Q: How does a binder grip a surface where greasy side chains lie among charges of both signs? That is the problem at this helix-and-strand site on the penicillinase repressor from Bacillota.

The target is: MKKLPRISQKEQDVLLVFWRDGGNLTASAIADKGDGLGINTVQAAVRNLLKKEYIEISDIVYSGTVLTRSYKPVISAEQYAAYQLQILKINAKNFSVSNFVEHFKENNELDCLKELK

The starting nanobody is: QVQLVESGGGMVQPGGSLRLSCAASGFDSNDYIESWVRRAPGKGPEWVSYIIQKYGLTLYADSVKGRFTISRDNAKNTLYLQMNSLKPEDTALYYCARISIYDPSETYWGQGTQVTVSS

Predicted starting complex, target first:
């Protein structure tokens, strides 16, 4: 299993914008679409997410002599969720898939599981 | 210290070709956007081409697509710009640049090499 570096809450907030709204977003578009995300916070998060290989530069757009970077996610929400689950399985030796599924039933969240295929 | 040295400029007739080189020292090219920028007489800088080796991304300004090719030689740590079908409007001082993928403020420039296309 390829390891995923830990990310901060703000970095996850930025990723959620990509996973919700699609790729090919500029830092300003991410800030506009994010709830409570300032542009400086987004730029710092993007820098770290690039280093951690969660996103990459998808395009560079010319506007006269001004260049604006756009980004796309490399790690999907599903890949991220699967890695977090695997970390729990490795570290909690008694982890049970059946108990995991039962938690969704108990919380009336079965519709989430229907989408897993 | 990071250094970028351009070469290969000169005078050429319209329709001719030149290959610009940019030798670099002190870089891992994988962490940078490598680019060519030109400054024509009386004009501001114009971005010509980018290569981002880490992402396999190559970009060209519309004015040079199909005529110019950006490439690099990893063994020599050298960036190239092959310029074919040159036009008088390609006359400019050509610079290479390295821009950090992670921090756009970390940018390195060469000194420039002159390209002159005249009939």

A: It has to cover the nonpolar patches while leaving the charges access to water or a partner. Every structure and outcome here is a computed prediction, with no binding measurements behind it. Numbering runs sequentially along each chain, not by an antibody scheme.

Q: The first round changes binder tyrosine 50 to leucine and tyrosine 102 to aspartate. Is binding preserved?

A: No, predicted binding is greatly reduced. Originally, Tyr50 in CDR2 rests against target Ile60 and Leu67, while Tyr102 in CDR3 covers target Leu50 and Lys51 and makes a backbone hydrogen bond to Arg47. The variant has no reliable pose, and the two effects cannot be separated here.

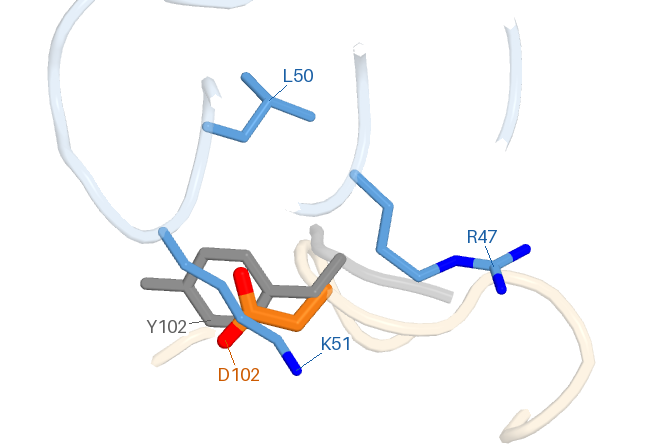
Tyrosine 102 to aspartate, overlaid on the earlier pose, with the old side chain gray, the new orange, and target Arg47, Leu50 and Lys51 blue. Dashes in these pictures mark polar contacts in a single prediction; the description keeps to bonds found in a majority of the models.

Q: Does binding rise after changing tyrosine 55 to phenylalanine?

A: No, it is predicted to fall. Tyr55 in CDR2 lies against target Glu56 and Ile57. Only its hydroxyl is removed, suggesting that the polar tip matters, though the new contacts are uncertain.

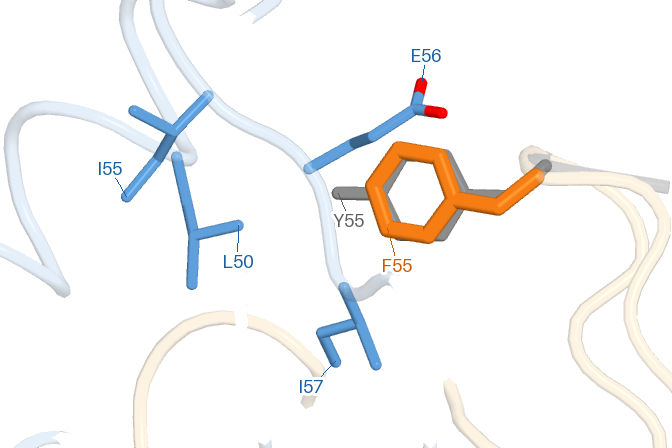
Tyrosine 55 to phenylalanine, beside target Leu50, Ile55, Glu56 and Ile57.

Q: Does tyrosine 50 to leucine alone weaken the hold?

A: Yes, the modelled hold is much weaker. Leucine may fit poorly where the flat ring meets target Ile60 and Leu67, but there is no dependable pose to confirm that.

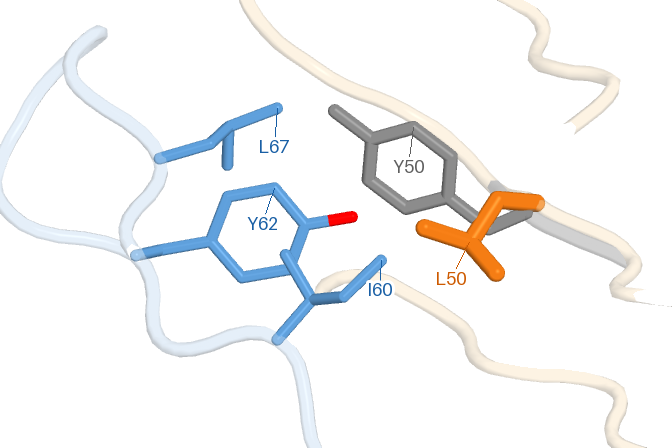
Tyrosine 50 to leucine, overlaid on the earlier pose near target Ile60, Tyr62 and Leu67.

Q: Is binding preserved with isoleucine 33 to lysine plus leucine 57 to tyrosine?

A: No, predicted binding is reduced. Ile33 in CDR1 contacts target Ile60, while Leu57 in CDR2 grazes target residues 57 to 59. A charge beside nonpolar Ile60 could be costly, but the pose is unresolved and either edit may be responsible.

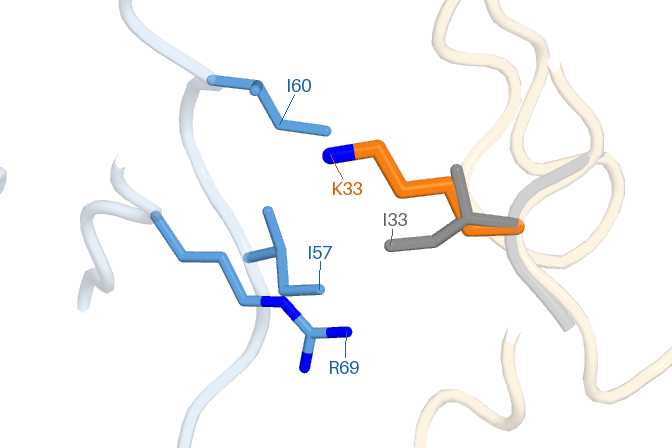
Isoleucine 33 to lysine, overlaid on the earlier pose near target Ile57, Ile60 and Arg69.

Q: Does binding rise with tyrosine 50 to lysine?

A: No, it falls sharply in the prediction, leaving no trustworthy pose. Target Ile60 and Leu67, the ring's neighbours, probably offer little compensation for taking a charged group out of water.

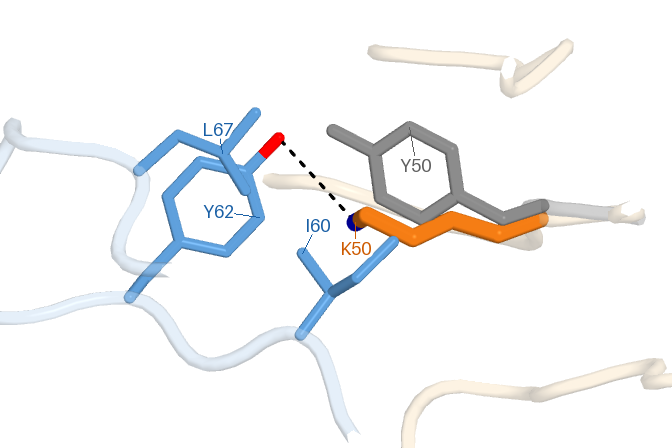
Tyrosine 50 to lysine, beside target Ile60, Tyr62 and Leu67.

Q: Does tyrosine 55 to valine loosen the hold?

A: Yes, the predicted hold is far looser. The binder cannot be placed confidently, but short, branched valine presumably cannot span target Glu56 and Ile57 as the ring does.

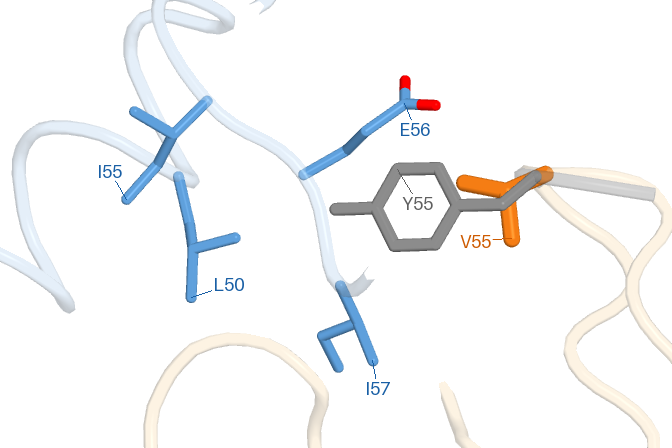
Tyrosine 55 to valine, overlaid on the earlier pose near target Glu56 and Ile57.

Q: Does binding survive isoleucine 99 to valine together with tyrosine 102 to methionine?

A: Computed binding is greatly reduced, with no settled pose. Ile99 in CDR3 only brushes target Arg69, so losing the ring against target Leu50 and Lys51 seems the likelier cause, although neither edit is isolated.

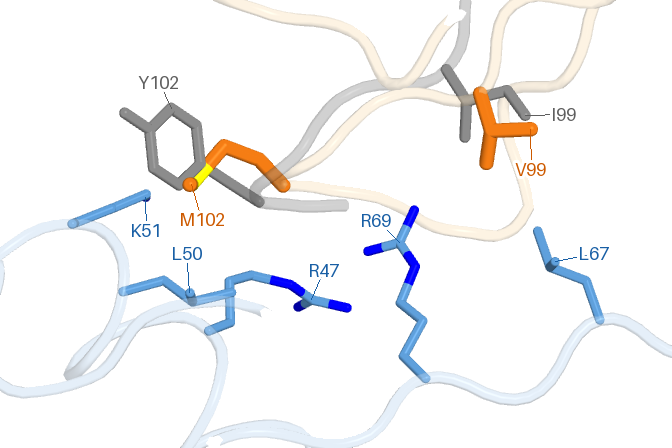
Isoleucine 99 to valine and tyrosine 102 to methionine, with target Arg47, Leu50, Lys51, Leu67 and Arg69.

Q: Does binding increase after tyrosine 102 to asparagine?

A: No, it is predicted to drop steeply. The new contacts are uncertain, but a small amide probably cannot replace the ring's broad contact with target Leu50 and Lys51. The start remains the running best.

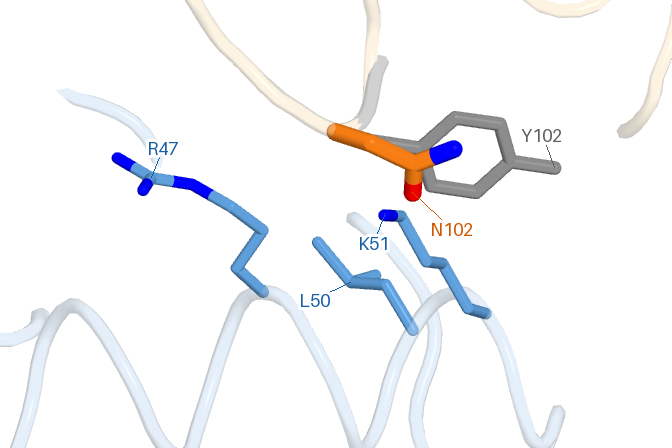
Tyrosine 102 to asparagine, overlaid on the earlier pose near target Arg47, Leu50 and Lys51.

Q: Does aspartate 103 to tyrosine reduce the hold?

A: No, the predicted hold becomes firmer. Asp103 in CDR3 forms a salt bridge with target Arg47. Tyrosine instead lies against both Arg47 and Lys51 and hydrogen-bonds to the latter. These target residues have long hydrocarbon stems, and covering them may be worth more than the charge pair. The edit joins the running best.

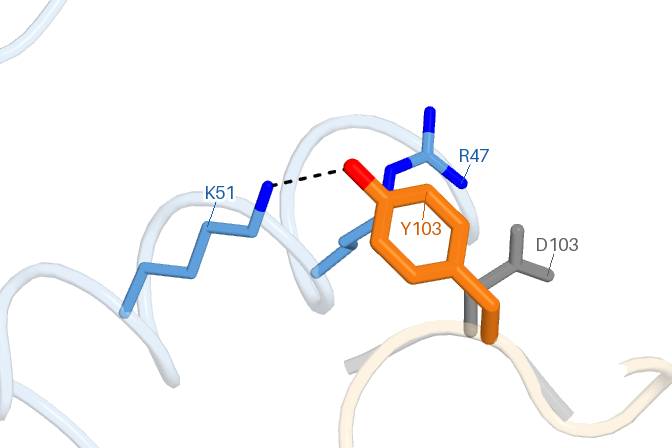
Aspartate 103 to tyrosine, beside target Arg47 and Lys51.

Q: On that background, is binding preserved with aspartate 28 to threonine and tyrosine 50 to serine?

A: Preserved and improved, by prediction, so both carry forward. Position 28 in CDR1 has no steady target contact either way. Binder Tyr50 leans on target Ile60, whereas serine only skims Ile60 and Tyr62. Binder Trp47 also loses contact with target Leu67, and binder Ile101 loses its backbone hydrogen bond to target Arg69. These contacts don't explain the gain, and neither edit can take sole credit.

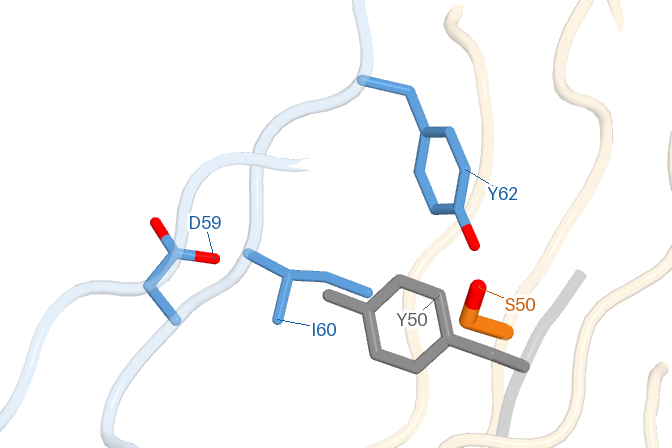
Tyrosine 50 to serine, beside target Asp59, Ile60 and Tyr62.

Q: Does binding rise after tyrosine 55 to arginine?

A: No, computed binding falls. Arginine keeps contact with target Glu56, adds a salt bridge to it and hydrogen-bonds to the backbone of target Ile57. However, it gives up packing against Ile57 and approaches the target's positive Lys72, which may outweigh those gains.

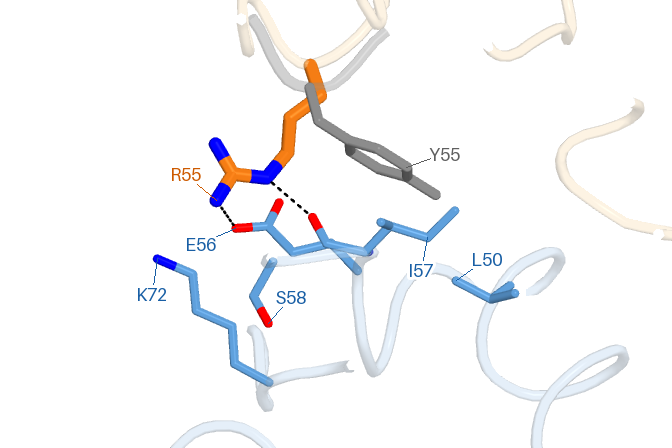
Tyrosine 55 to arginine, beside target Glu56, Ile57 and Lys72.

Q: Does tyrosine 103 to isoleucine weaken the hold?

A: Yes, the modelled hold is reduced. Isoleucine makes no lasting contact, losing the packing against target Arg47 and Lys51 and the hydrogen bond. Being nonpolar is apparently not enough here.

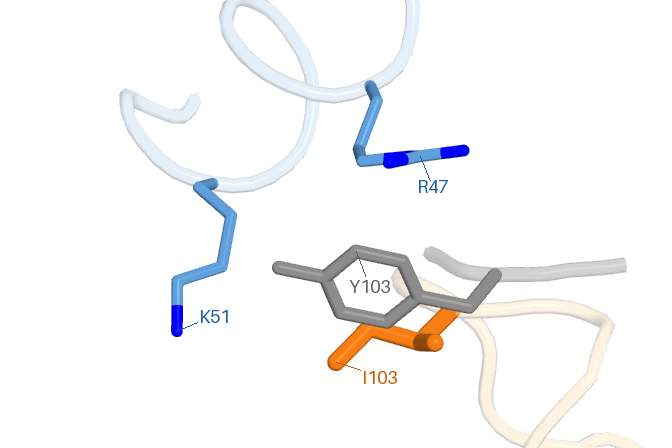
Tyrosine 103 to isoleucine, beside target Arg47 and Lys51.

Q: Is binding preserved with tyrosine 102 to aspartate and tyrosine 103 to glutamate?

A: No, predicted binding is far lower, and no credible pose emerges. Acids might seem suited to target Arg47 and Lys51, but charge apparently cannot replace the rings covering those residues and Leu50.

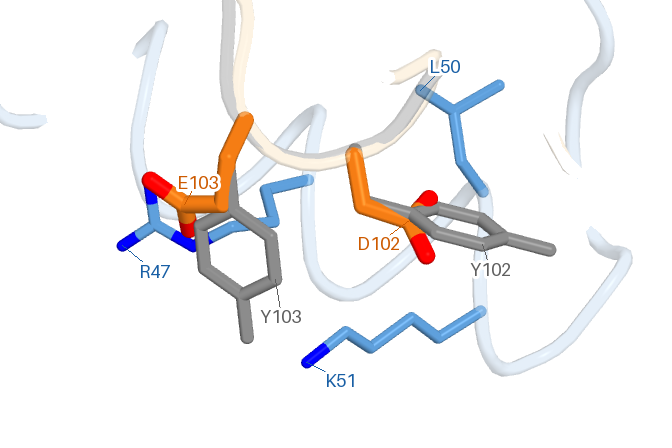
Tyrosine 102 to aspartate and tyrosine 103 to glutamate, overlaid on the earlier pose near target Arg47, Leu50 and Lys51.

Q: Does binding rise with tyrosine 55 to asparagine plus serine 100 to glutamate?

A: No, it falls heavily in the model. Binder Asn55 trades the ring's packing for a hydrogen bond to target Ile57's backbone. In CDR3, Glu100 loses serine's backbone hydrogen bond to target Arg69, while binder Ile101 gains one. Binder Tyr102 picks up target Arg47, but binder Tyr103 stops packing against target Lys51. Either edit could drive the loss.

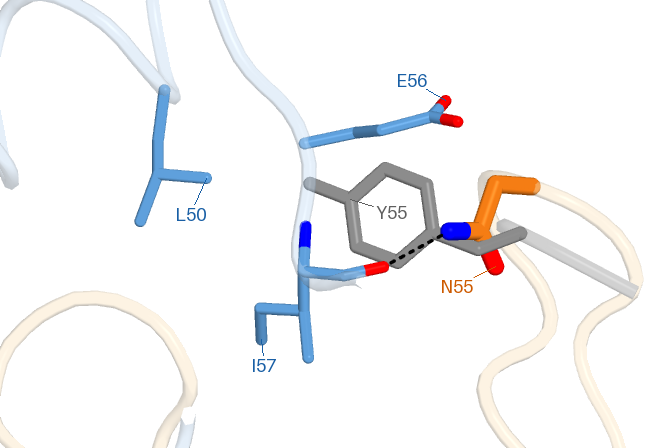
Tyrosine 55 to asparagine, beside target Leu50, Glu56 and Ile57.

Q: Does returning tyrosine 103 to aspartate reduce the hold?

A: Yes, the expected hold is weaker. The salt bridge to target Arg47 returns, as does binder Ile101's backbone bond to target Arg69. Together they seem worth less than tyrosine's contacts with target Arg47 and Lys51.

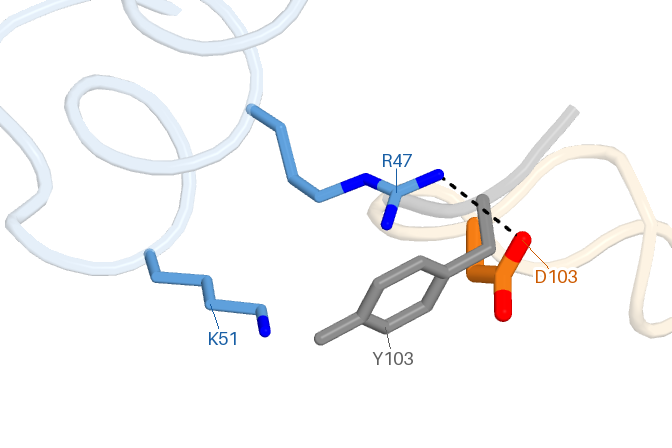
Tyrosine 103 to aspartate, beside target Arg47 and Lys51.

Q: Is binding preserved with tyrosine 55 to valine on the present running best?

A: No, predicted binding is again greatly reduced. Valine touches target Glu56 but loses Ile57, supporting the idea that this position needs reach.

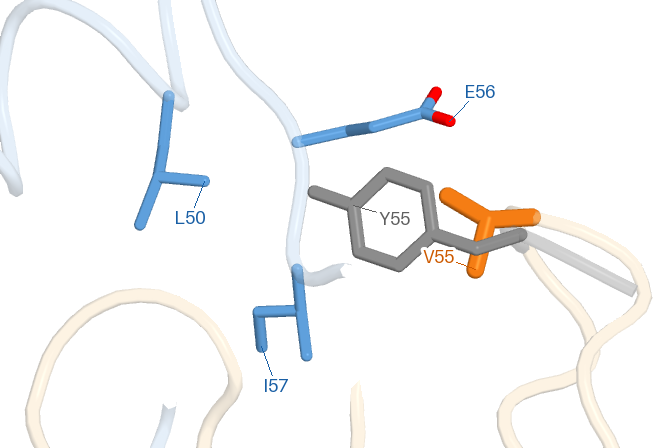
Tyrosine 55 to valine, beside target Leu50, Glu56 and Ile57.

Q: Does binding rise after leucine 59 to lysine?

A: Yes, it is predicted to rise. In CDR2, lysine keeps leucine's contact with target Ile60 and adds a salt bridge to target Asp59, against which binder Leu57 now also settles. The benefit plausibly comes from adding a charge pair without sacrificing packing. Lys59 joins the running best.

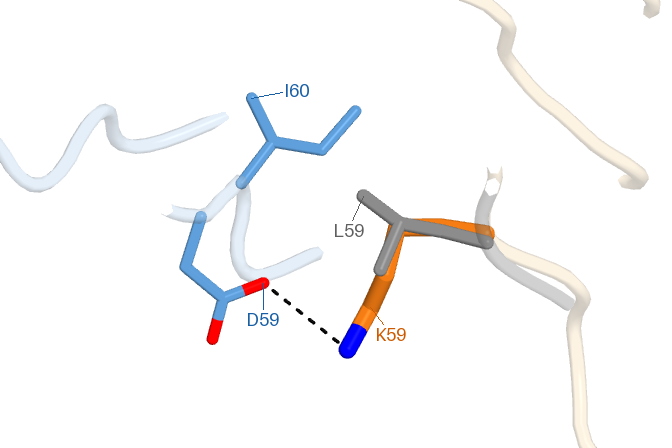
Leucine 59 to lysine, beside target Asp59 and Ile60.

Q: Does isoleucine 52 to tryptophan loosen the hold?

A: Yes, the computed hold is much looser. Both side chains contact target Ile57, but elsewhere in CDR2, Lys54 loses its salt bridge to target Glu53 and binder Leu57 leaves target Ser58 and Asp59. Framework residues Val37, Pro45 and Trp47 gain contacts with target Leu67, Tyr62 and Ile60 respectively, suggesting that the bulky ring shifts the whole binder.

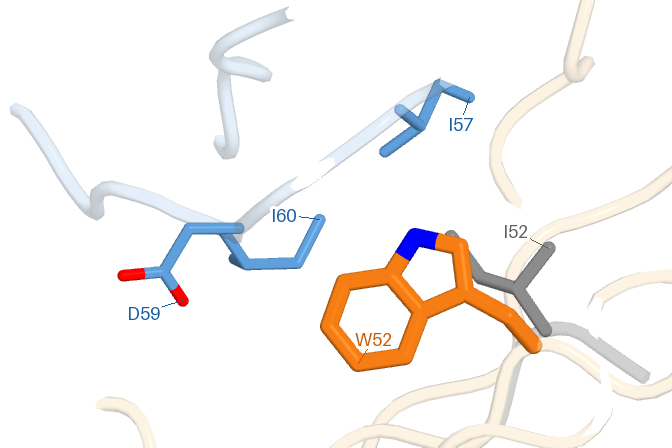
Isoleucine 52 to tryptophan, beside target Ile57, Asp59 and Ile60.

Q: Is binding preserved with threonine 58 to isoleucine?

A: Yes, essentially preserved in the prediction. Neither residue at this CDR2 position steadily touches the target, and the round leaves the running best unchanged.

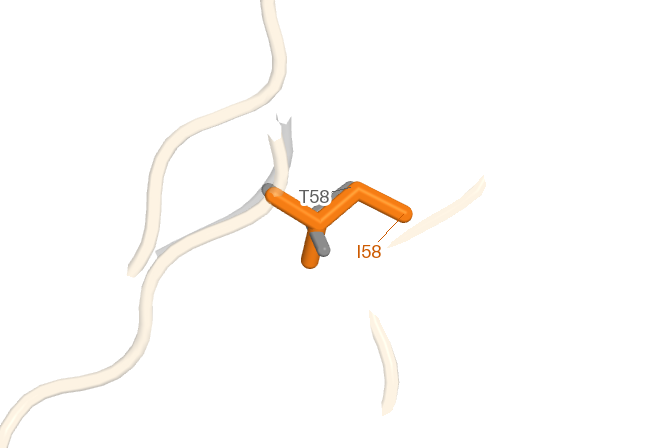
Threonine 58 to isoleucine, with no target residue near enough to draw.

Q: Which design is best overall?

A: The one combining aspartate 28 to threonine, tyrosine 50 to serine, leucine 59 to lysine and aspartate 103 to tyrosine. It is predicted to bind far better than the start, with moderate confidence in its interface.

Its sequence is: QVQLVESGGGMVQPGGSLRLSCAASGFTSNDYIESWVRRAPGKGPEWVSSIIQKYGLTKYADSVKGRFTISRDNAKNTLYLQMNSLKPEDTALYYCARISIYYPSETYWGQGTQVTVSS

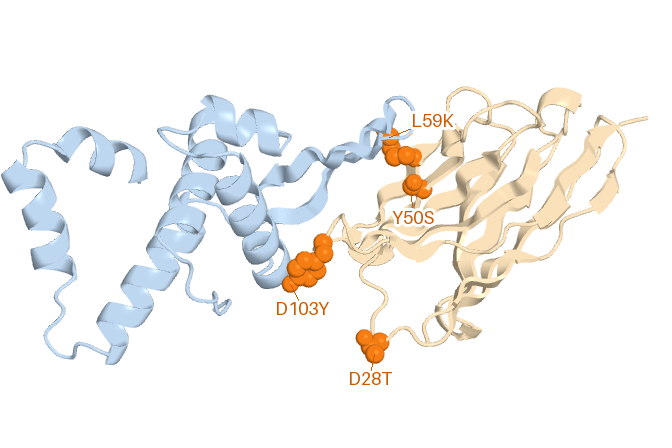
The whole final complex, with the target pale blue, the binder pale orange and side chains that differ from the start as orange spheres.

Q: What does this target want from a binder?

A: The predictions favor broad packing, with polar bonds added to it. Binder tyrosines 102 and 103 cover the target's helical Arg47, Leu50 and Lys51, while binder Tyr55 spans the strand residues Glu56 and Ile57. Lysine suits binder position 59, meeting both target Asp59 and Ile60. Supporting contacts join binder Ile33 to target Ile60, Ile52 to target Ile57, Lys54 to target Glu53 and Ser100 to target Arg69.

The predictions disfavor replacing those tyrosines, even to gain a salt bridge, and putting tryptophan at binder position 52. At binder position 50 they disfavor leucine and lysine but accept small serine, at least alongside Thr28 and Tyr103.